Biochemist: The target is a bacterial phosphoesterase: MAIASLPDTFAVRAWRRDGGRDALPPRRSSAVRIGIVSDIHADADALARVFDEMPAVDEILCAGDAVSEYEFCSETVALLAERGVHCIQGNHEAVLFGGGNPNFLDKCRREHSAESLAFLADAPATREFDFAGVRVLLTHTGLGEDEYIRPGSPRLRAFATLPYDMVCFGHTHVPFVHQAGNVTVINPGSCSQPRPPERTGTYATFDTETRQGVIHRLGER

The starting minibinder is: MVEEYIIKFFEKISKAKNIKEGQEVTKKMLREIDDKKQDLDFDIFYQFVLQILDILYELEEAQ

Folding the sequences together gives this model.
Amino acid sequence: MAIASLPDTFAVRAWRRDGGRDALPPRRSSAVRIGIVSDIHADADALARVFDEMPAVDEILCAGDAVSEYEFCSETVALLAERGVHCIQGNHEAVLFGGGNPNFLDKCRREHSAESLAFLADAPATREFDFAGVRVLLTHTGLGEDEYIRPGSPRLRAFATLPYDMVCFGHTHVPFVHQAGNVTVINPGSCSQPRPPERTGTYATFDTETRQGVIHRLGER
Amino acid sequence: MVEEYIIKFFEKISKAKNIKEGQEVTKKMLREIDDKKQDLDFDIFYQFVLQILDILYELEEAQ
Repeated sequence: MAIASLPDTFAVRAWRRDGGRDALPPRRSSAVRIGIVSDIHADADALARVFDEMPAVDEILCAGDAVSEYEFCSETVALLAERGVHCIQGNHEAVLFGGGNPNFLDKCRREHSAESLAFLADAPATREFDFAGVRVLLTHTGLGEDEYIRPGSPRLRAFATLPYDMVCFGHTHVPFVHQAGNVTVINPGSCSQPRPPERTGTYATFDTETRQGVIHRLGER
Repeated sequence: MVEEYIIKFFEKISKAKNIKEGQEVTKKMLREIDDKKQDLDFDIFYQFVLQILDILYELEEAQ
């Protein structure tokens, strides 16, 4: 039995088959379900609630601001590490680890393990993925360091020119899903610090097969 | 607009009973104005409040 190869992705190498054996048409599915969280701001209880309510996913991304330059939480980091969350630095981590508040950073070094600090300090500003042929950009501000992109922003059209199929970002704490040409743009909002009109924390999921992004509100089933 | 937040901050910080309470007041103000930093006046105020917080951490170390 030979199984036909999958689309050209990093996962395709693990699926590639050599075979002159009997073949059934394989069910070609390499769908990856992605959880997306952002702007946790050191609220481990909110993050734990996201993980309790999130449907089954294969990968989880965090679009930054897991802590801030004035609040750090080892429990939040432990939760992220335990779930294998792919993290980036938001603007708050960049200020903290860039030395913008040196007395607070010194306090963090006294109160928290080097491993906990390094988890966020070593996170890059962006990450790129190829999930089942779907090219994903994980970034904090969207299009550039000084961007503040809300729903309805004319800047949303610029995402259509990016060489990605999905872009997720945070920063504004305002959740949305937007289609810019062939690019699905997702802001999961904040799980801990919702901003009007949101009244509860939020997160998102994305399905690489359907390319559908969905915003989830904590406490809604 | 920013003036209301400046007045509120100084009123609350003046009532803080110890360094840790001052830190909490200051952190709460930072959280309240974080989404307003696109306005220059709020960004300047944010940076000022952040400096106050860092001083409060220095004072905690001196105790």

Structural biologist: Each verdict on binding comes from assessing a predicted interface, so structures and outcomes alike are computed, not measured.

Biochemist: Does Tyr57→Asp in the binder compromise recognition of the target?

Structural biologist: Yes, predicted recognition is severely compromised. Tyr57, on the binder's third helix, lies against the target's Asn103, Phe104 and Lys107. With aspartate there, no reliable binding arrangement emerges. A short, charged side chain probably cannot cover the surface that the aromatic ring does.

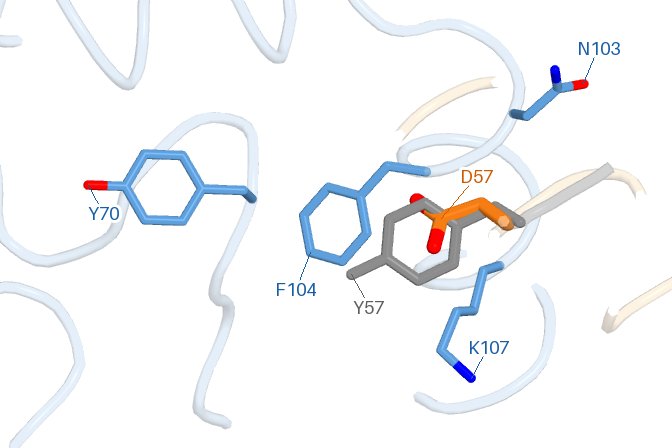
Tyr57→Asp overlaid on the earlier pose, with the old side chain gray, the new one orange, and target residues Tyr70, Asn103, Phe104 and Lys107 blue. Each close-up shows one of several predicted models, with close polar atoms joined by dashes; some don't hold up in repeat predictions, and the text doesn't count them.

Biochemist: Is the Glu58→Lys variant a stronger binder?

Structural biologist: Yes, it is predicted to be stronger, and it becomes the running best. Glu58, also on helix 3, only grazes the target's Asn103, whereas lysine settles against it. The longer side chain may supply the reach for that contact, though the charge reversal could matter too.

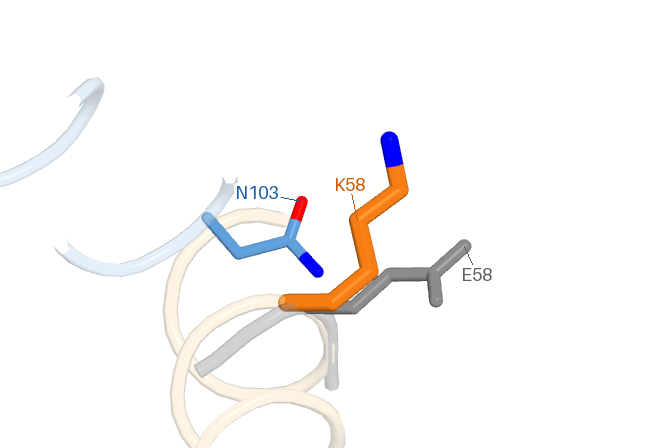
Glu58→Lys beside target residue Asn103.

Biochemist: With Lys58 in place, does Asp54→Gln help or hurt?

Structural biologist: It hurts predicted binding. From helix 3, Asp54 rests against the target's Asn101 and Asn103, hydrogen-bonding to Asn103 and to the backbone of Asn103 and Phe104. Glutamine keeps the backbone bonds and adds a bond to Asn101, but loses the packing and side-chain bond with Asn103. It may be too long for this spot.

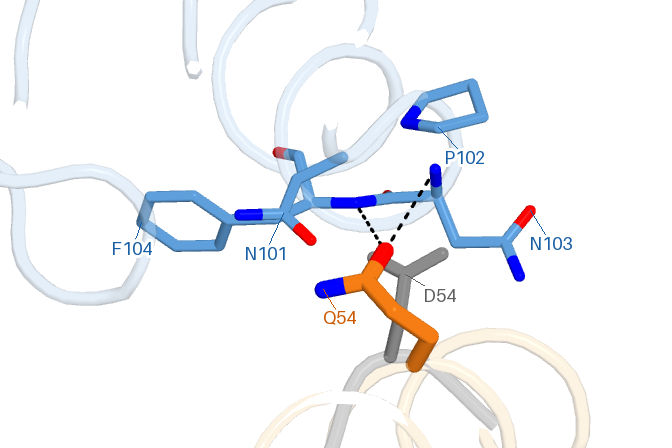
Asp54→Gln with target residues Asn101, Pro102, Asn103 and Phe104.

Biochemist: So if I introduce Lys37→Arg, does binding go down?

Structural biologist: No, predicted binding goes up, and Arg37 joins Lys58 in the running best. At this helix 2 position, both lysine and arginine merely brush the target's Asn91 and His92, so the contacts don't explain the gain.

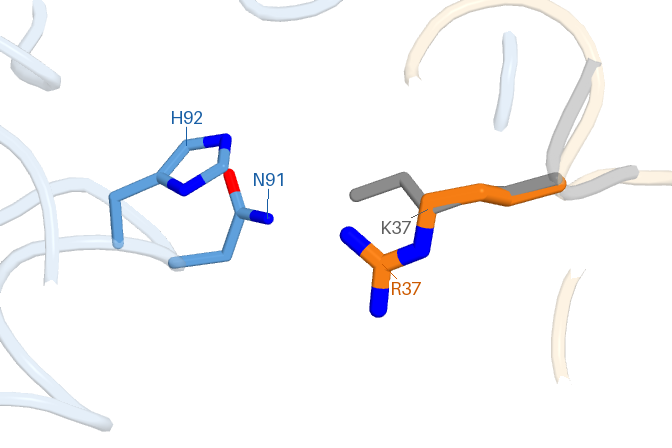
Lys37→Arg near target residues Asn91 and His92.

Biochemist: Does Leu50→Met compromise recognition?

Structural biologist: Yes, modelled recognition suffers, so leucine stays. Either side chain reaches from helix 3 to the target's Glu69, Tyr70 and Asn101, and no lost contact accounts for the drop. Branched leucine may simply fit more snugly than flexible methionine.

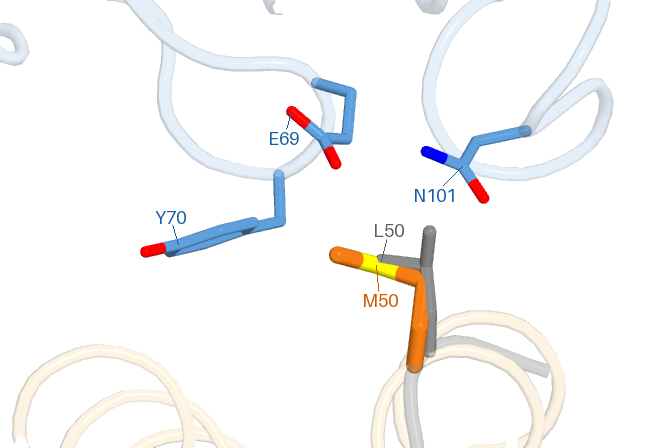
Leu50→Met with target residues Glu69, Tyr70 and Asn101.

Biochemist: Is the Leu30→Asp variant a stronger binder?

Structural biologist: No, it is expected to be far weaker. Leu30, on helix 2, leans on the target's Tyr70, and the aspartate variant cannot be placed on the target with confidence. Putting a carboxylate against that aromatic ring would probably cost both hydrophobic contact and the water that stabilizes the charge.

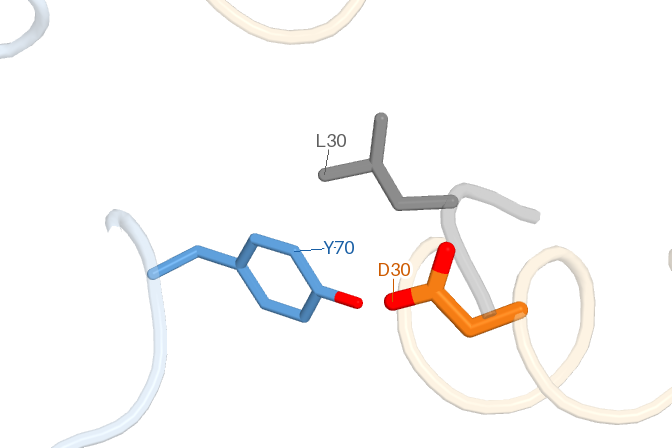
Leu30→Asp superimposed on the earlier pose, beside target residue Tyr70.

Biochemist: And does Leu30→Glu help or hurt?

Structural biologist: It hurts badly in the prediction. Leucine's contact with the target's Tyr70 again gives way to a complex with no dependable arrangement. An extra methylene doesn't rescue the acid, which suggests that this position needs a nonpolar side chain.

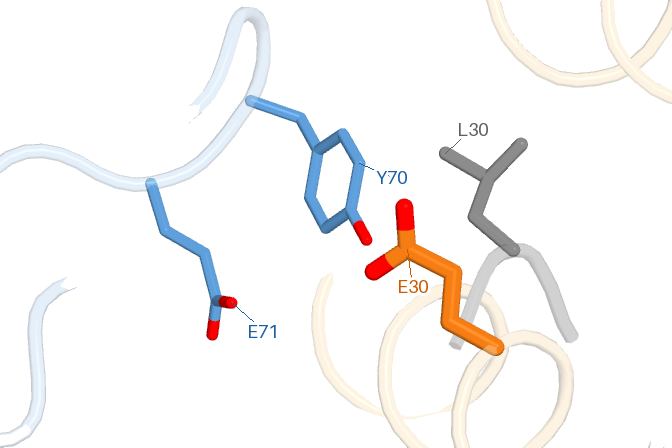
Leu30→Glu overlaid on the earlier pose, with target residues Tyr70 and Glu71.

Biochemist: If I introduce Asp35→Glu, does binding go down?

Structural biologist: No, computed binding holds about steady. Asp35, on helix 2, sits against the target's Arg195. Glutamate keeps that contact and adds a salt bridge, whose benefit may be offset by the cost of ordering a longer side chain. The running best keeps Asp35.

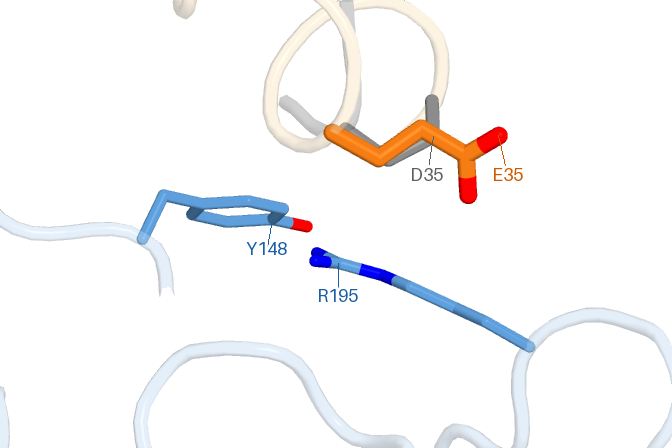
Asp35→Glu with target residues Tyr148 and Arg195.

Biochemist: Does Asp34→His compromise recognition of the target?

Structural biologist: Yes, the predicted loss is large. Asp34, on helix 2, forms a salt bridge with the target's Arg195, whereas histidine hydrogen-bonds to that arginine and to the target's His92. Elsewhere, binder Asp35 picks up a salt bridge to Arg195, and binder Asp54 loses a backbone hydrogen bond to the target's Asn103. A negative charge at position 34 itself seems important, since the neighbouring bridge doesn't make up for it.

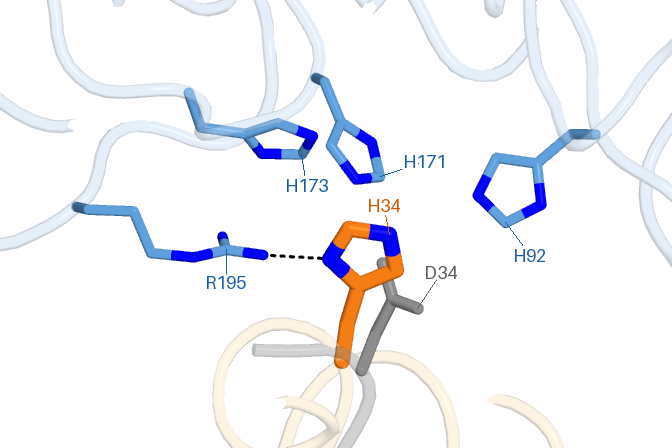
Asp34→His among target residues His92, His171, His173 and Arg195.

Biochemist: Is the Arg37→Phe variant a stronger binder?

Structural biologist: No, it's predicted to be weaker. Arginine only skims the target's Asn91 and His92, while phenylalanine presses against the target's Tyr148 and His171. Closer contact is therefore no guarantee of improvement. The position may prefer a long, positively charged side chain, but the contacts don't show why.

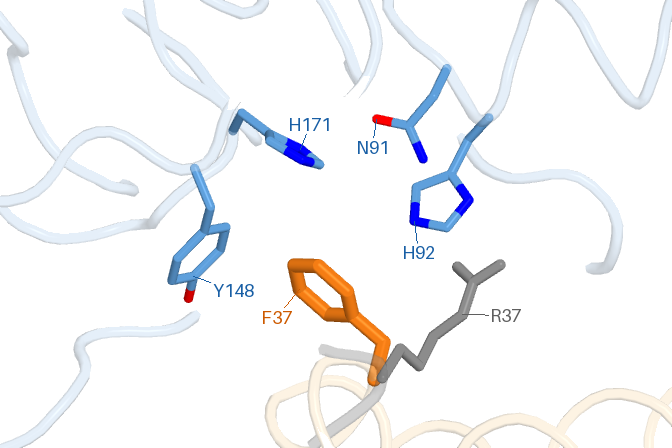
Arg37→Phe with target residues Asn91, His92, Tyr148 and His171.

Biochemist: Does Leu50→Asp help or hurt?

Structural biologist: It hurts modelled binding greatly. Leucine nestles among the target's Glu69, Tyr70 and Asn101, but with aspartate the binder has no convincing placement. The replacement would remove hydrophobic surface and put a negative charge near Glu69, which may be why it costs more than methionine does.

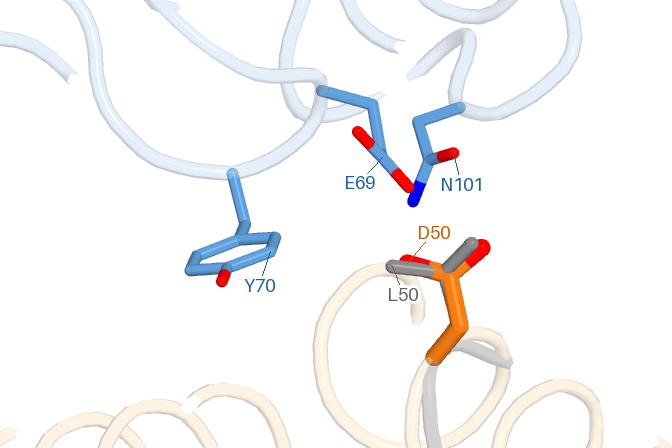
Leu50→Asp superimposed on the earlier pose, with target residues Glu69, Tyr70 and Asn101.

Biochemist: So if I introduce Gln38→Val, does binding go down?

Structural biologist: Yes, predicted binding drops sharply. Gln38, in a binder loop, rests on the target's Tyr148. Valine makes no consistent contact with the target, and the binder sits differently. It may be too short to reach the ring, or its branching near the backbone may reshape the loop.

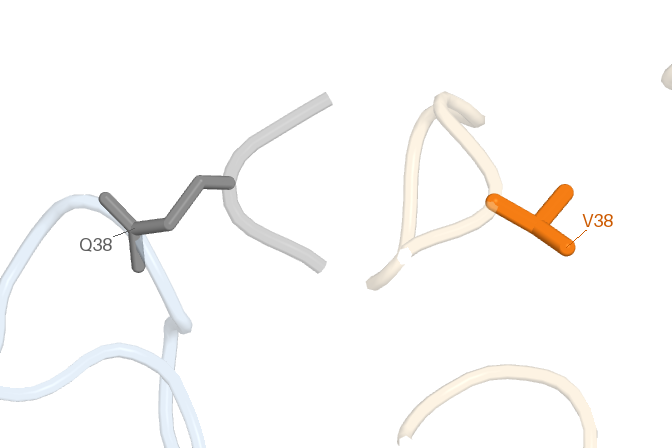
Gln38→Val with the old binder overlaid on the new pose and no target residue near enough to draw.

Biochemist: Now that the running best carries Arg37 and Lys58, does Tyr57→Asp compromise recognition?

Structural biologist: Yes, predicted recognition is again far poorer. Here Tyr57 hydrogen-bonds to the backbone of the target's Tyr70, besides lying against Asn103, Phe104 and Lys107. With aspartate, the binder adopts another pose, in which Asp57 forms a salt bridge with the target's Arg150. That pairing appears to be a poor substitute for the ring's contacts.

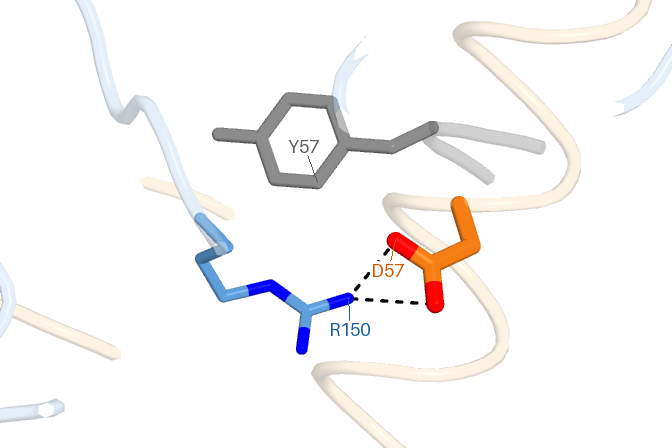
Tyr57→Asp and target residue Arg150, with the old binder overlaid on the new pose.

Biochemist: Is the Asp54→Asn variant a stronger binder?

Structural biologist: Yes, it is predicted to be much stronger, and it becomes the running best. Asparagine keeps the packing against the target's Asn101 and Asn103 and the hydrogen bonds with Asn103, and adds contact with Pro102. The bond to the target's Phe104 backbone disappears, as do binder Tyr57's bond to the target's Tyr70 backbone and binder Glu61's packing against the target's Arg110. I infer that a neutral amide of aspartate's size suits this site. Removing the charge cannot be enough, given how glutamine fares.

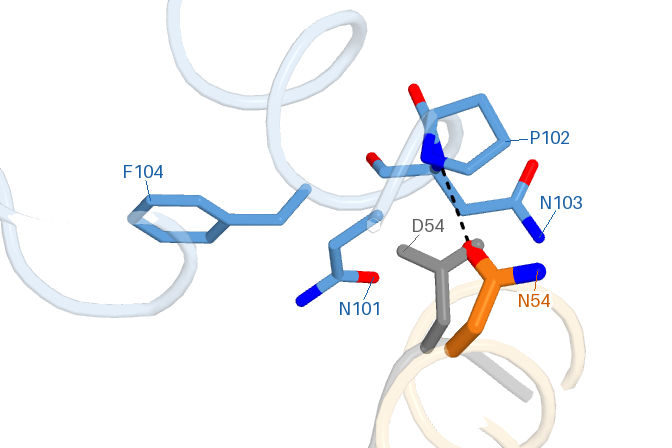
Asp54→Asn with target residues Asn101, Pro102, Asn103 and Phe104.

Biochemist: Does Asn54→His help or hurt?

Structural biologist: It hurts predicted binding a great deal. Histidine touches and hydrogen-bonds to the target's Asn101, but gives up asparagine's contacts with Pro102 and Asn103. Binder Leu50 shifts from the target's Asn101 to its Tyr70, and binder Tyr57 regains the bond to that tyrosine's backbone while losing contact with Asn103. The ring is probably too bulky to reproduce the amide's fit.

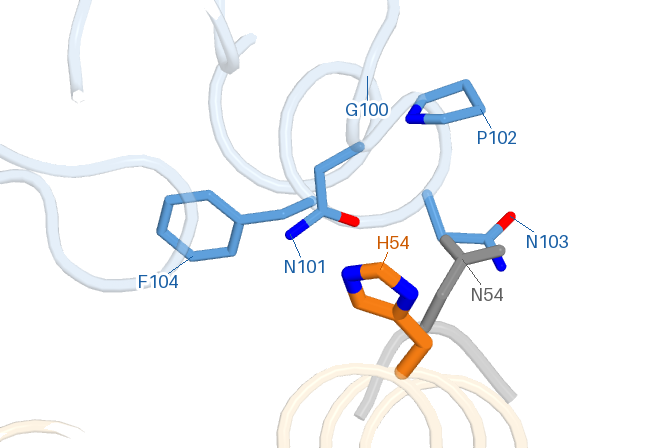
Asn54→His with target residues Gly100, Asn101, Pro102, Asn103 and Phe104.

Biochemist: Which design is best overall?

Structural biologist: The one carrying Lys37→Arg + Asp54→Asn + Glu58→Lys. It ranks far above the start in predicted binding, and its interface is modelled with confidence. Its sequence is: MVEEYIIKFFEKISKAKNIKEGQEVTKKMLREIDDKRQDLDFDIFYQFVLQILNILYKLEEAQ

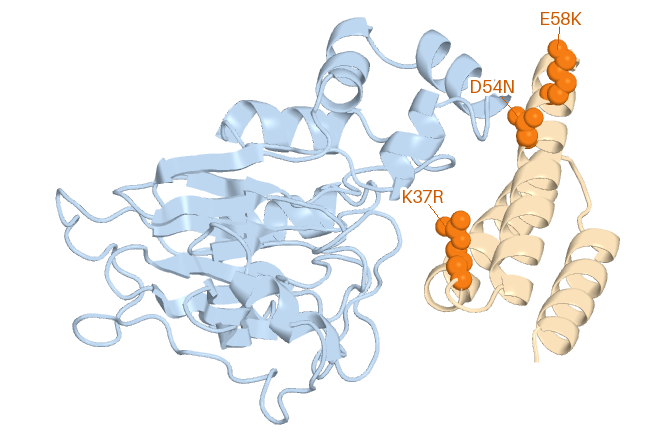
The whole final complex, with the target pale blue, the binder pale orange and the side chains that differ from the start as orange spheres.

Biochemist: What does this target want from a binder?

Structural biologist: The predictions favor nonpolar contact around the target's Tyr70, with leucine at binder positions 30 and 50. Along the target's stretch from Asn101 to Lys107, they favor a compact neutral amide at binder position 54, tyrosine at 57 and lysine at 58. They also favor an acid at 34 facing the target's Arg195, glutamine at 38 against its Tyr148 and, for unclear reasons, arginine at 37. Position 35 accepts either acid.

The modelled interface also has binder Lys27, Arg31 and Leu53 against the target's Tyr70, while binder Arg31, Tyr46 and Glu60 pair with the target's Glu71, Glu69 and Lys107, respectively. No variant tests those positions.

The predictions argue most strongly against acids at 30, 50 or 57, histidine at 34 or 54, and valine at 38. They also disfavor methionine at 50, glutamine at 54 and phenylalanine at 37, even though each still contacts the target.